# Shaping a minibinder for a phage tail assembly chaperone-like domain

A tryptophan sits in a loop near the end of the target chain, its broad aromatic ring at the edge of a helical surface of mixed nonpolar, polar and charged side chains. The target is a phage tail assembly chaperone-like domain-containing protein from Gammaproteobacteria, possibly just one domain of it. What should a binder offer such a surface?

Target sequence: MEIPAEELIKMKWFSVRSLRDKLIVGTDYTQVRDSPLNEEKIQEFSTYRQALRDLPASTDNPDEIVWPVKPE

Starting minibinder, 90 residues: SQKKLIEYGDELLEKIKNVPNDELAKAVRKEARKIIKEKGLSNKEAIDFAHIFMLFALEIYRAKGMEERMDITIKGAEDVVVELVEKLNQ

Computed backbone of the complex, before any changes:
Amino acid sequence: MEIPAEELIKMKWFSVRSLRDKLIVGTDYTQVRDSPLNEEKIQEFSTYRQALRDLPASTDNPDEIVWPVKPE
Amino acid sequence: SQKKLIEYGDELLEKIKNVPNDELAKAVRKEARKIIKEKGLSNKEAIDFAHIFMLFALEIYRAKGMEERMDITIKGAEDVVVELVEKLNQ
């Protein structure tokens, strides 16, 4: 009754995508037309969000995922 | 090691086996955090433990046709994973 490594890796990717999506949605307010942020900060969040979208393609190993630092 | 984390996954499953669905996600989060603290798991070990437990819930509850319970259990464990990963980013 051992857990196949392949299945564990699939579950870890599920969690990576789930967290990535939550982080993107949580920053949607920074990208709307009436955002409270100045242009420099809006761009910082846009760059952060793109780094998040690129995470699944950055590696074949979910244990190697390096989460981008969220702007203040 | 993975063997110990598998044992902790079985322990968590046993602790929640009689919890009704409407309390289940809360119970999963509570008992998982308790195991993490009591066993002294590092954040990396805790994340692995939670993923192993998700696979247990998937395998067992799907085999029993208990898809709602499966979904709730996995969501509870995922909440713990999210919490741990956010902690690592600070």

All structures and binding effects here are predicted by a model, and experiments might tell a different story. Each mutant is made from the baseline, the best design so far, and ranked against it. Substitutions and numbered helices always belong to the binder.

## 1. M54V/D79Y

The starting design has no reliable placement on the target, so its contacts are unknown. What happens if M54 in helix 3 shrinks to valine while D79 in helix 4 becomes tyrosine?

Computed binding goes down. The mutant cannot be placed reliably either, and neither substitution can be blamed alone.

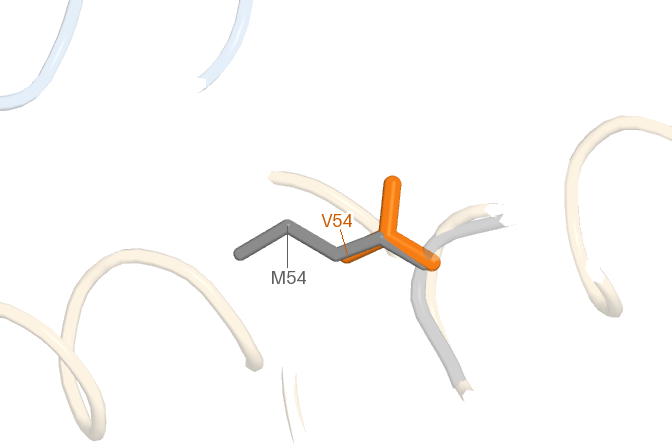
M54V, with the old binder laid onto the new pose and no target residue near enough to draw; close-ups show the old side chain in gray, the new in orange and target residues in blue. Dashes in these pictures mark polar contacts in a single prediction; some don't hold up in repeat predictions, and the text doesn't count them.

## 2. D48E

D48E keeps a negative charge in helix 3 and extends its reach by one carbon. Does so small a change register?

It does, and it is expected to hurt. With the docking still uncertain, no contact explains why.

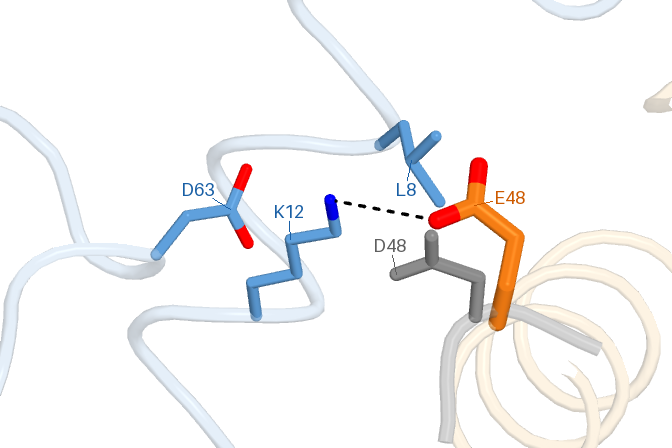
D48E, with target L8, K12 and D63.

## 3. I6Y/D10W

Aromatic rings can bury a lot of surface. What do tyrosine and tryptophan do in place of I6 and D10 in helix 1?

The pair comes out behind in the prediction, and the added rings bring no settled binding arrangement.

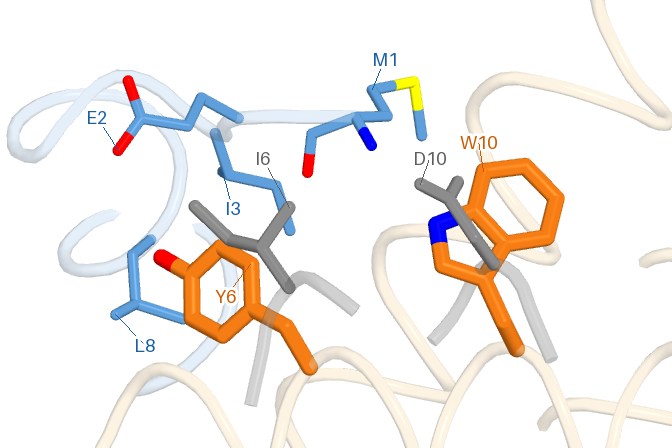
I6Y/D10W, with target M1, E2, I3 and L8.

## 4. I74W

Suppose a single ring is added, in helix 4. How does tryptophan compare with the compact I74?

This mutant is less likely to bind, by the model. The bulk may be awkward to accommodate, but there is no dependable structure to confirm it.

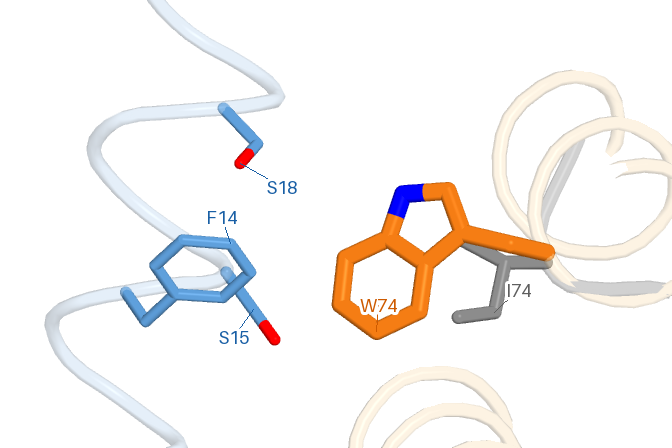
I74W, with the old binder laid onto the new pose, beside target F14, S15 and S18.

## 5. H51Y

H51 in helix 3 has a small ring that can donate and accept hydrogen bonds. What about the longer tyrosine, with its hydroxyl tip?

The prediction puts it behind histidine. Its place on the target is unresolved, and so is the cause.

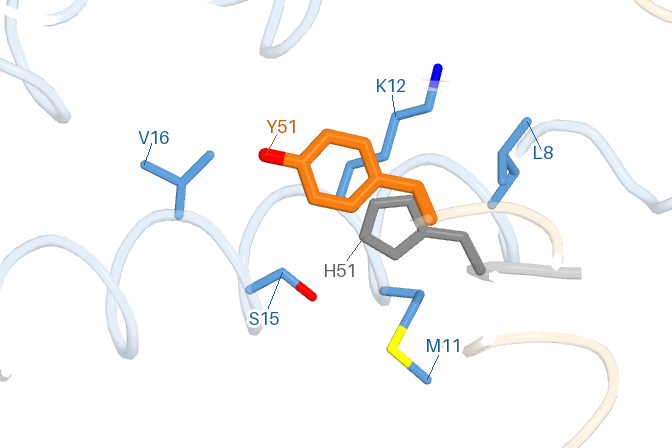
H51Y, with target L8, M11, K12, S15 and V16.

## 6. Q2S/N89W

Now consider the ends of the binder. What follows from shortening Q2 to serine and enlarging N89 to tryptophan?

Together they lower computed binding. No trustworthy pose emerges, and the effects of the two ends cannot be separated.

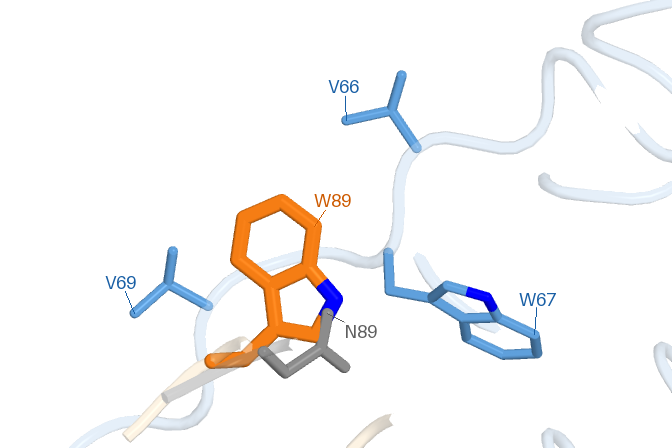
N89W, with target V66, W67 and V69.

## 7. E86R

E86R turns a negative charge in helix 4 into a positive one. Which way does the prediction move?

It moves down. Charge repulsion is one possibility, although neither version is placed firmly enough to identify a partner.

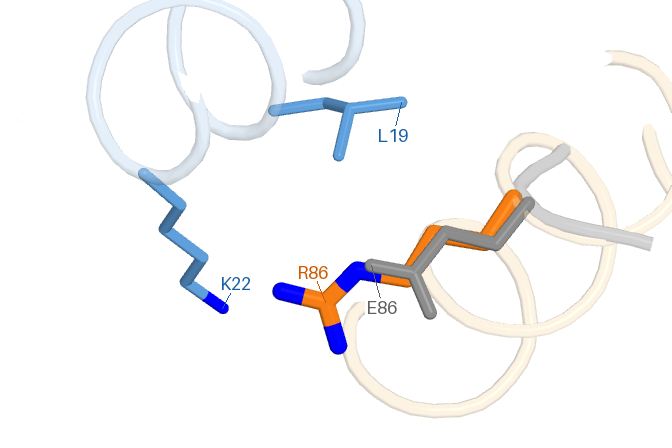
E86R, with target L19 and K22.

## 8. H51L

Leucine is roughly the size of histidine but entirely nonpolar. How does it fare in place of binder H51?

The substitution is expected to hurt. Losing hydrogen-bonding ability could matter, though the uncertain pose leaves that a guess.

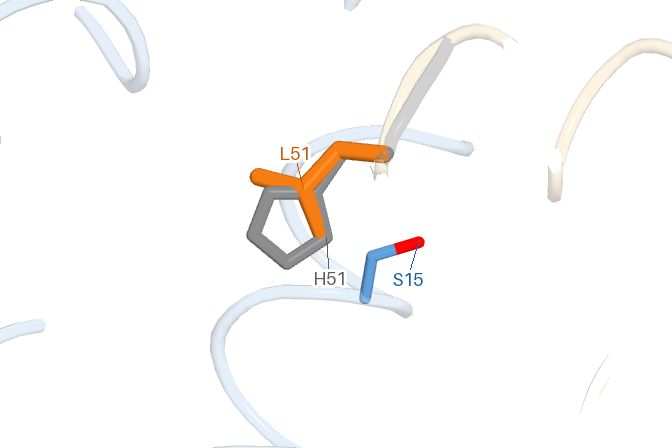
H51L, with the old binder laid onto the new pose, beside target S15.

## 9. H51I

Isoleucine has the same atoms as leucine, with its branch next to the backbone. Does that shape change the answer?

No, computed binding again falls below the baseline, with no reliable contacts to inspect.

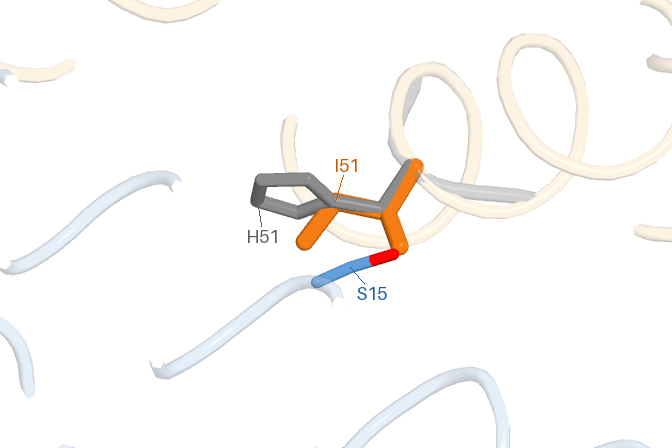
H51I, with the old binder overlaid on the new pose, near target S15.

## 10. H51Q

Glutamine can mimic some of histidine's hydrogen bonds. Can it stand in for binder H51?

It too comes out behind in the prediction, without a settled pose. Since aromatic, aliphatic and amide replacements all trail, histidine's particular combination of shape and polarity may be what counts.

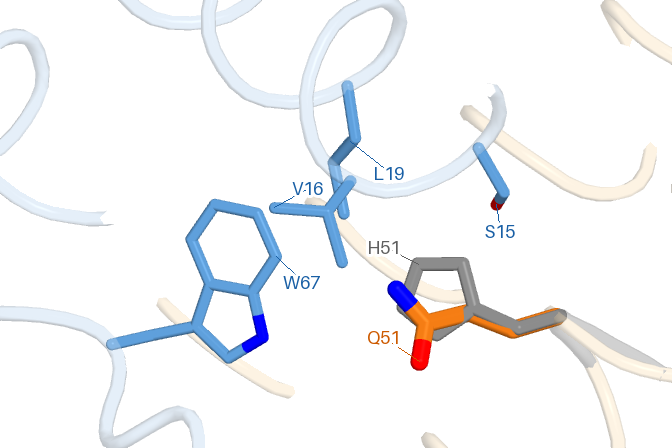
H51Q, with the old binder laid onto the new pose, beside target S15, V16, L19 and W67.

## 11. V85S

Late in helix 4, V85S exchanges a small nonpolar side chain for a small polar one. What would you expect?

Computed binding stays about level, and the starting design remains the baseline. The serine only grazes target L19, probably too lightly to contribute much.

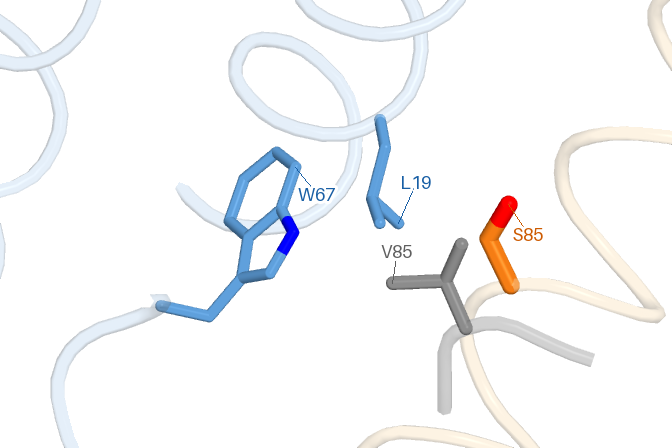
V85S, with target L19 and W67.

## 12. E78N

E78 also lies in helix 4, with no contacts that can be assigned. What happens when this acid becomes a shorter, neutral asparagine?

Computed binding goes up sharply, and E78N enters the baseline. The binder now has a credible pose, in which N78 rests against target F14 and hydrogen-bonds to target S15 and S18.

An amide can both donate and accept hydrogen bonds, which suits serine hydroxyls. Glutamate is probably too long for this spot, and its charge would be costly to bury beside a phenylalanine.

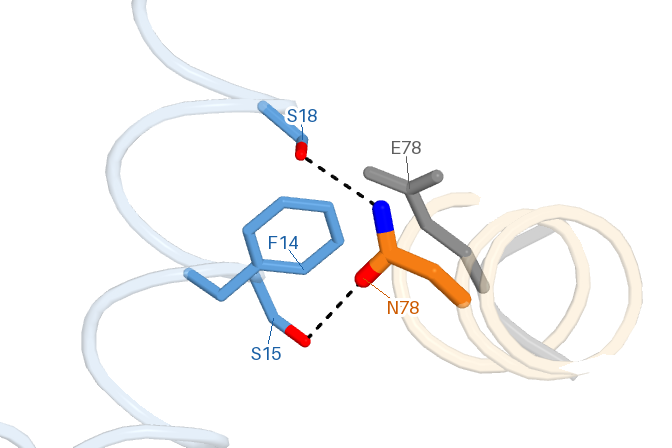
E78N, with target F14, S15 and S18.

## 13. L55V

In the new baseline, L55 of helix 3 lies against target E7, L8 and M11. What does trimming it to valine do?

The modelled interface improves, and L55V is carried forward. Valine keeps target E7 and L8 but gives up M11. Meanwhile binder I52 and F56 gain contact with target I3, and binder L58 with target E7. The smaller side chain may let the helix settle so that its neighbours reach the target.

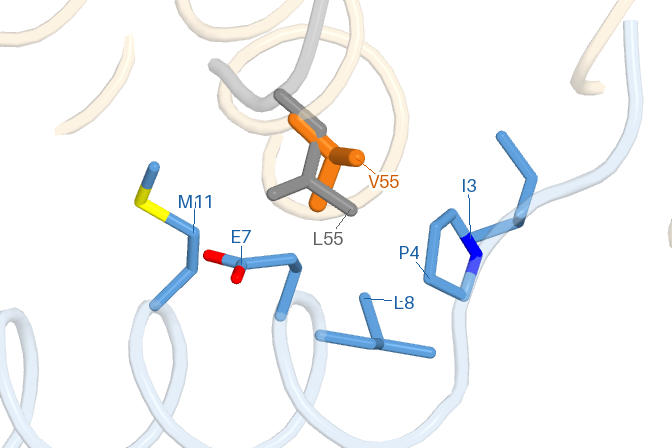
L55V, with target I3, P4, E7, L8 and M11.

## 14. F56Q/V85Q

Binder F56 touches target M1 and I3, while binder V85 touches target L19 and the loop tryptophan, W67. What if both nonpolar residues become glutamine?

The mutant comes out ahead in the prediction, and both substitutions join the baseline. Q56 retains only target M1, Q85 keeps target L19 and W67, and binder V55 now reaches target M11.

Glutamine may suit these edges by packing with its carbon chain while leaving its amide in water. Either substitution, or both, could account for the gain.

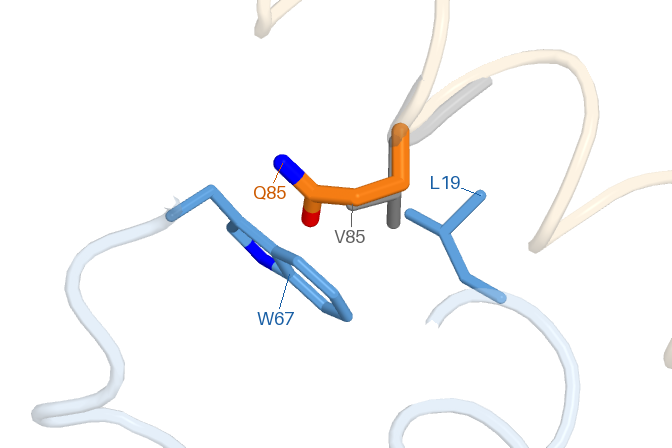
V85Q, with target L19 and W67.

## 15. Q56I

Binder Q56 sits against target M1. Would that methionine prefer a nonpolar isoleucine as its neighbour?

The model shows little preference, so Q56 stays. Isoleucine meets the same methionine, and binder E59 now touches it too. A chain terminus is often mobile, which may make extra contact there worth little.

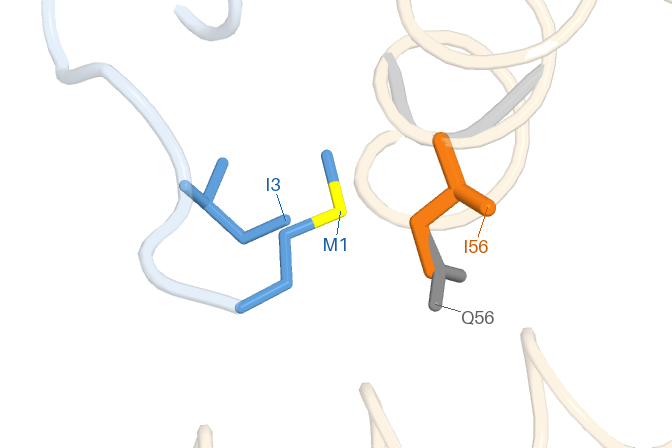
Q56I, with target M1 and I3.

## 16. L58Y/I74W

Binder L58 contacts target E7 and M11, and binder I74 contacts target M11 and F14. How does this patch respond to a large aromatic ring at each position?

The modelled interface deteriorates. Both rings touch target M11, but Y58 loses target E7, W74 loses target F14, and binder E59 parts from target P4. Crowding is a plausible cause. I74W also trails alone in mutant 4, but on a different baseline, so the blame here cannot be divided.

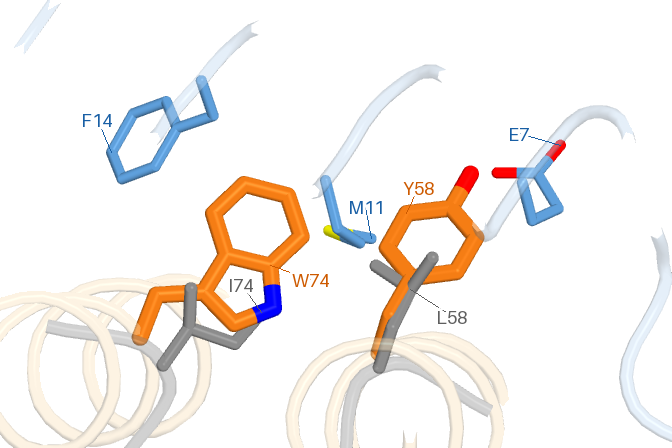
L58Y/I74W, with target E7, M11 and F14.

## 17. L58A

Now go in the other direction. What happens to the interface when binder L58, lying against target E7 and M11, is cut back to alanine?

Computed binding hardly changes, and the baseline keeps leucine. Alanine merely brushes target M11, which suggests that leucine's contacts here are dispensable.

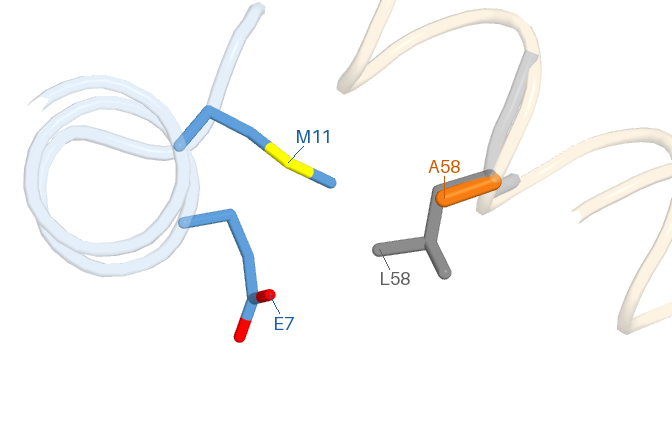
L58A, with target E7 and M11.

## 18. I6F

From helix 1, I6 touches target I3. Does the broader face of phenylalanine make a difference?

The two finish about even in the prediction, and I6F is not adopted. The ring spans target M1 and I3, but as in mutant 15, more contact with the terminal methionine appears to add little.

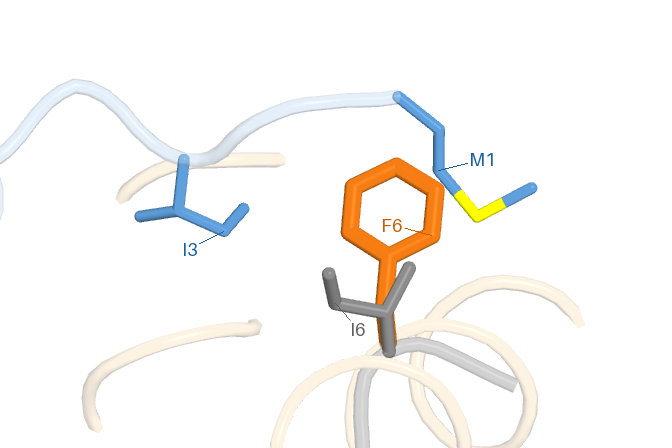
I6F, with target M1 and I3.

## 19. I6M/L58R

Binder I6, next to target I3, becomes a flexible methionine. Binder L58, next to target E7 and M11, becomes a positively charged arginine. What is the net effect?

The mutant is about as likely to bind as the baseline, by the model, so neither substitution is kept. M6 reaches target M1 and I3, while R58 forms a salt bridge with target E7 and still touches M11. Binder E59 trades target P4 for M1.

An exposed salt bridge may barely repay the cost of drawing its charges out of water, although the two substitutions could also offset each other.

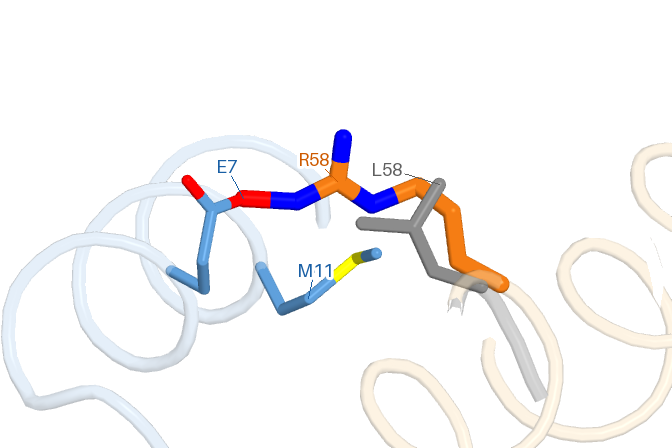
L58R, with target E7 and M11.

## What this target wants from a binder

The best design overall is mutant 14, which carries L55V/F56Q/E78N/V85Q. Its interface is confidently modelled, and its predicted binding is far better than that of the start.

Final sequence: SQKKLIEYGDELLEKIKNVPNDELAKAVRKEARKIIKEKGLSNKEAIDFAHIFMVQALEIYRAKGMEERMDITIKGANDVVVELQEKLNQ

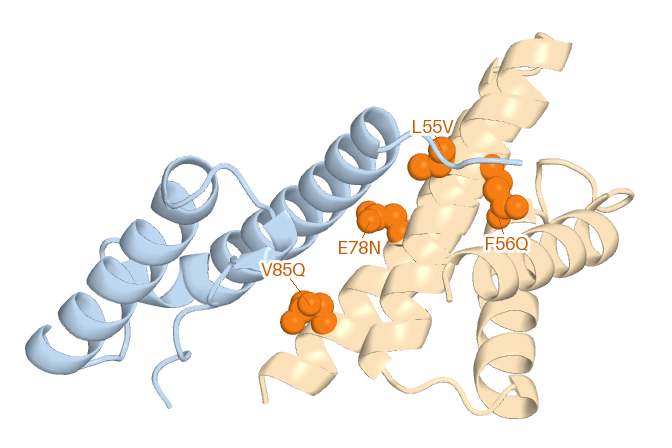
The whole final complex, with the target in pale blue, the binder in pale orange and the side chains that differ from the start as orange spheres.

Above all, the predictions favor a short, neutral amide at binder position 78, where asparagine hydrogen-bonds to target S15 and S18. They also favor histidine at 51. In the final model it hydrogen-bonds to target S15 and lies against M11 and K12, which may explain why every tested replacement trails on the starting design.

Around this polar centre, the model places nonpolar side chains of moderate size. Binder M54 and I74 cover target M11 and F14, and binder V81 and V82 follow the target helix along S15, S18 and L19. At binder position 55, valine is favored over leucine.

Toward the edges, the predictions favor glutamines at binder positions 56 and 85, judged as a pair, with Q85 and N89 meeting target W67. Binder E86 forms a salt bridge with target K22, a likely reason to keep it acidic. Binder positions 6 and 58 tolerate several side chains without a clear gain.

The predictions argue against glutamate at 78, replacing H51, reversing the charge at 86 and putting tryptophan at 74. They give little reward for extra contact with target M1, and no mutant that adds a larger aromatic ring comes out ahead.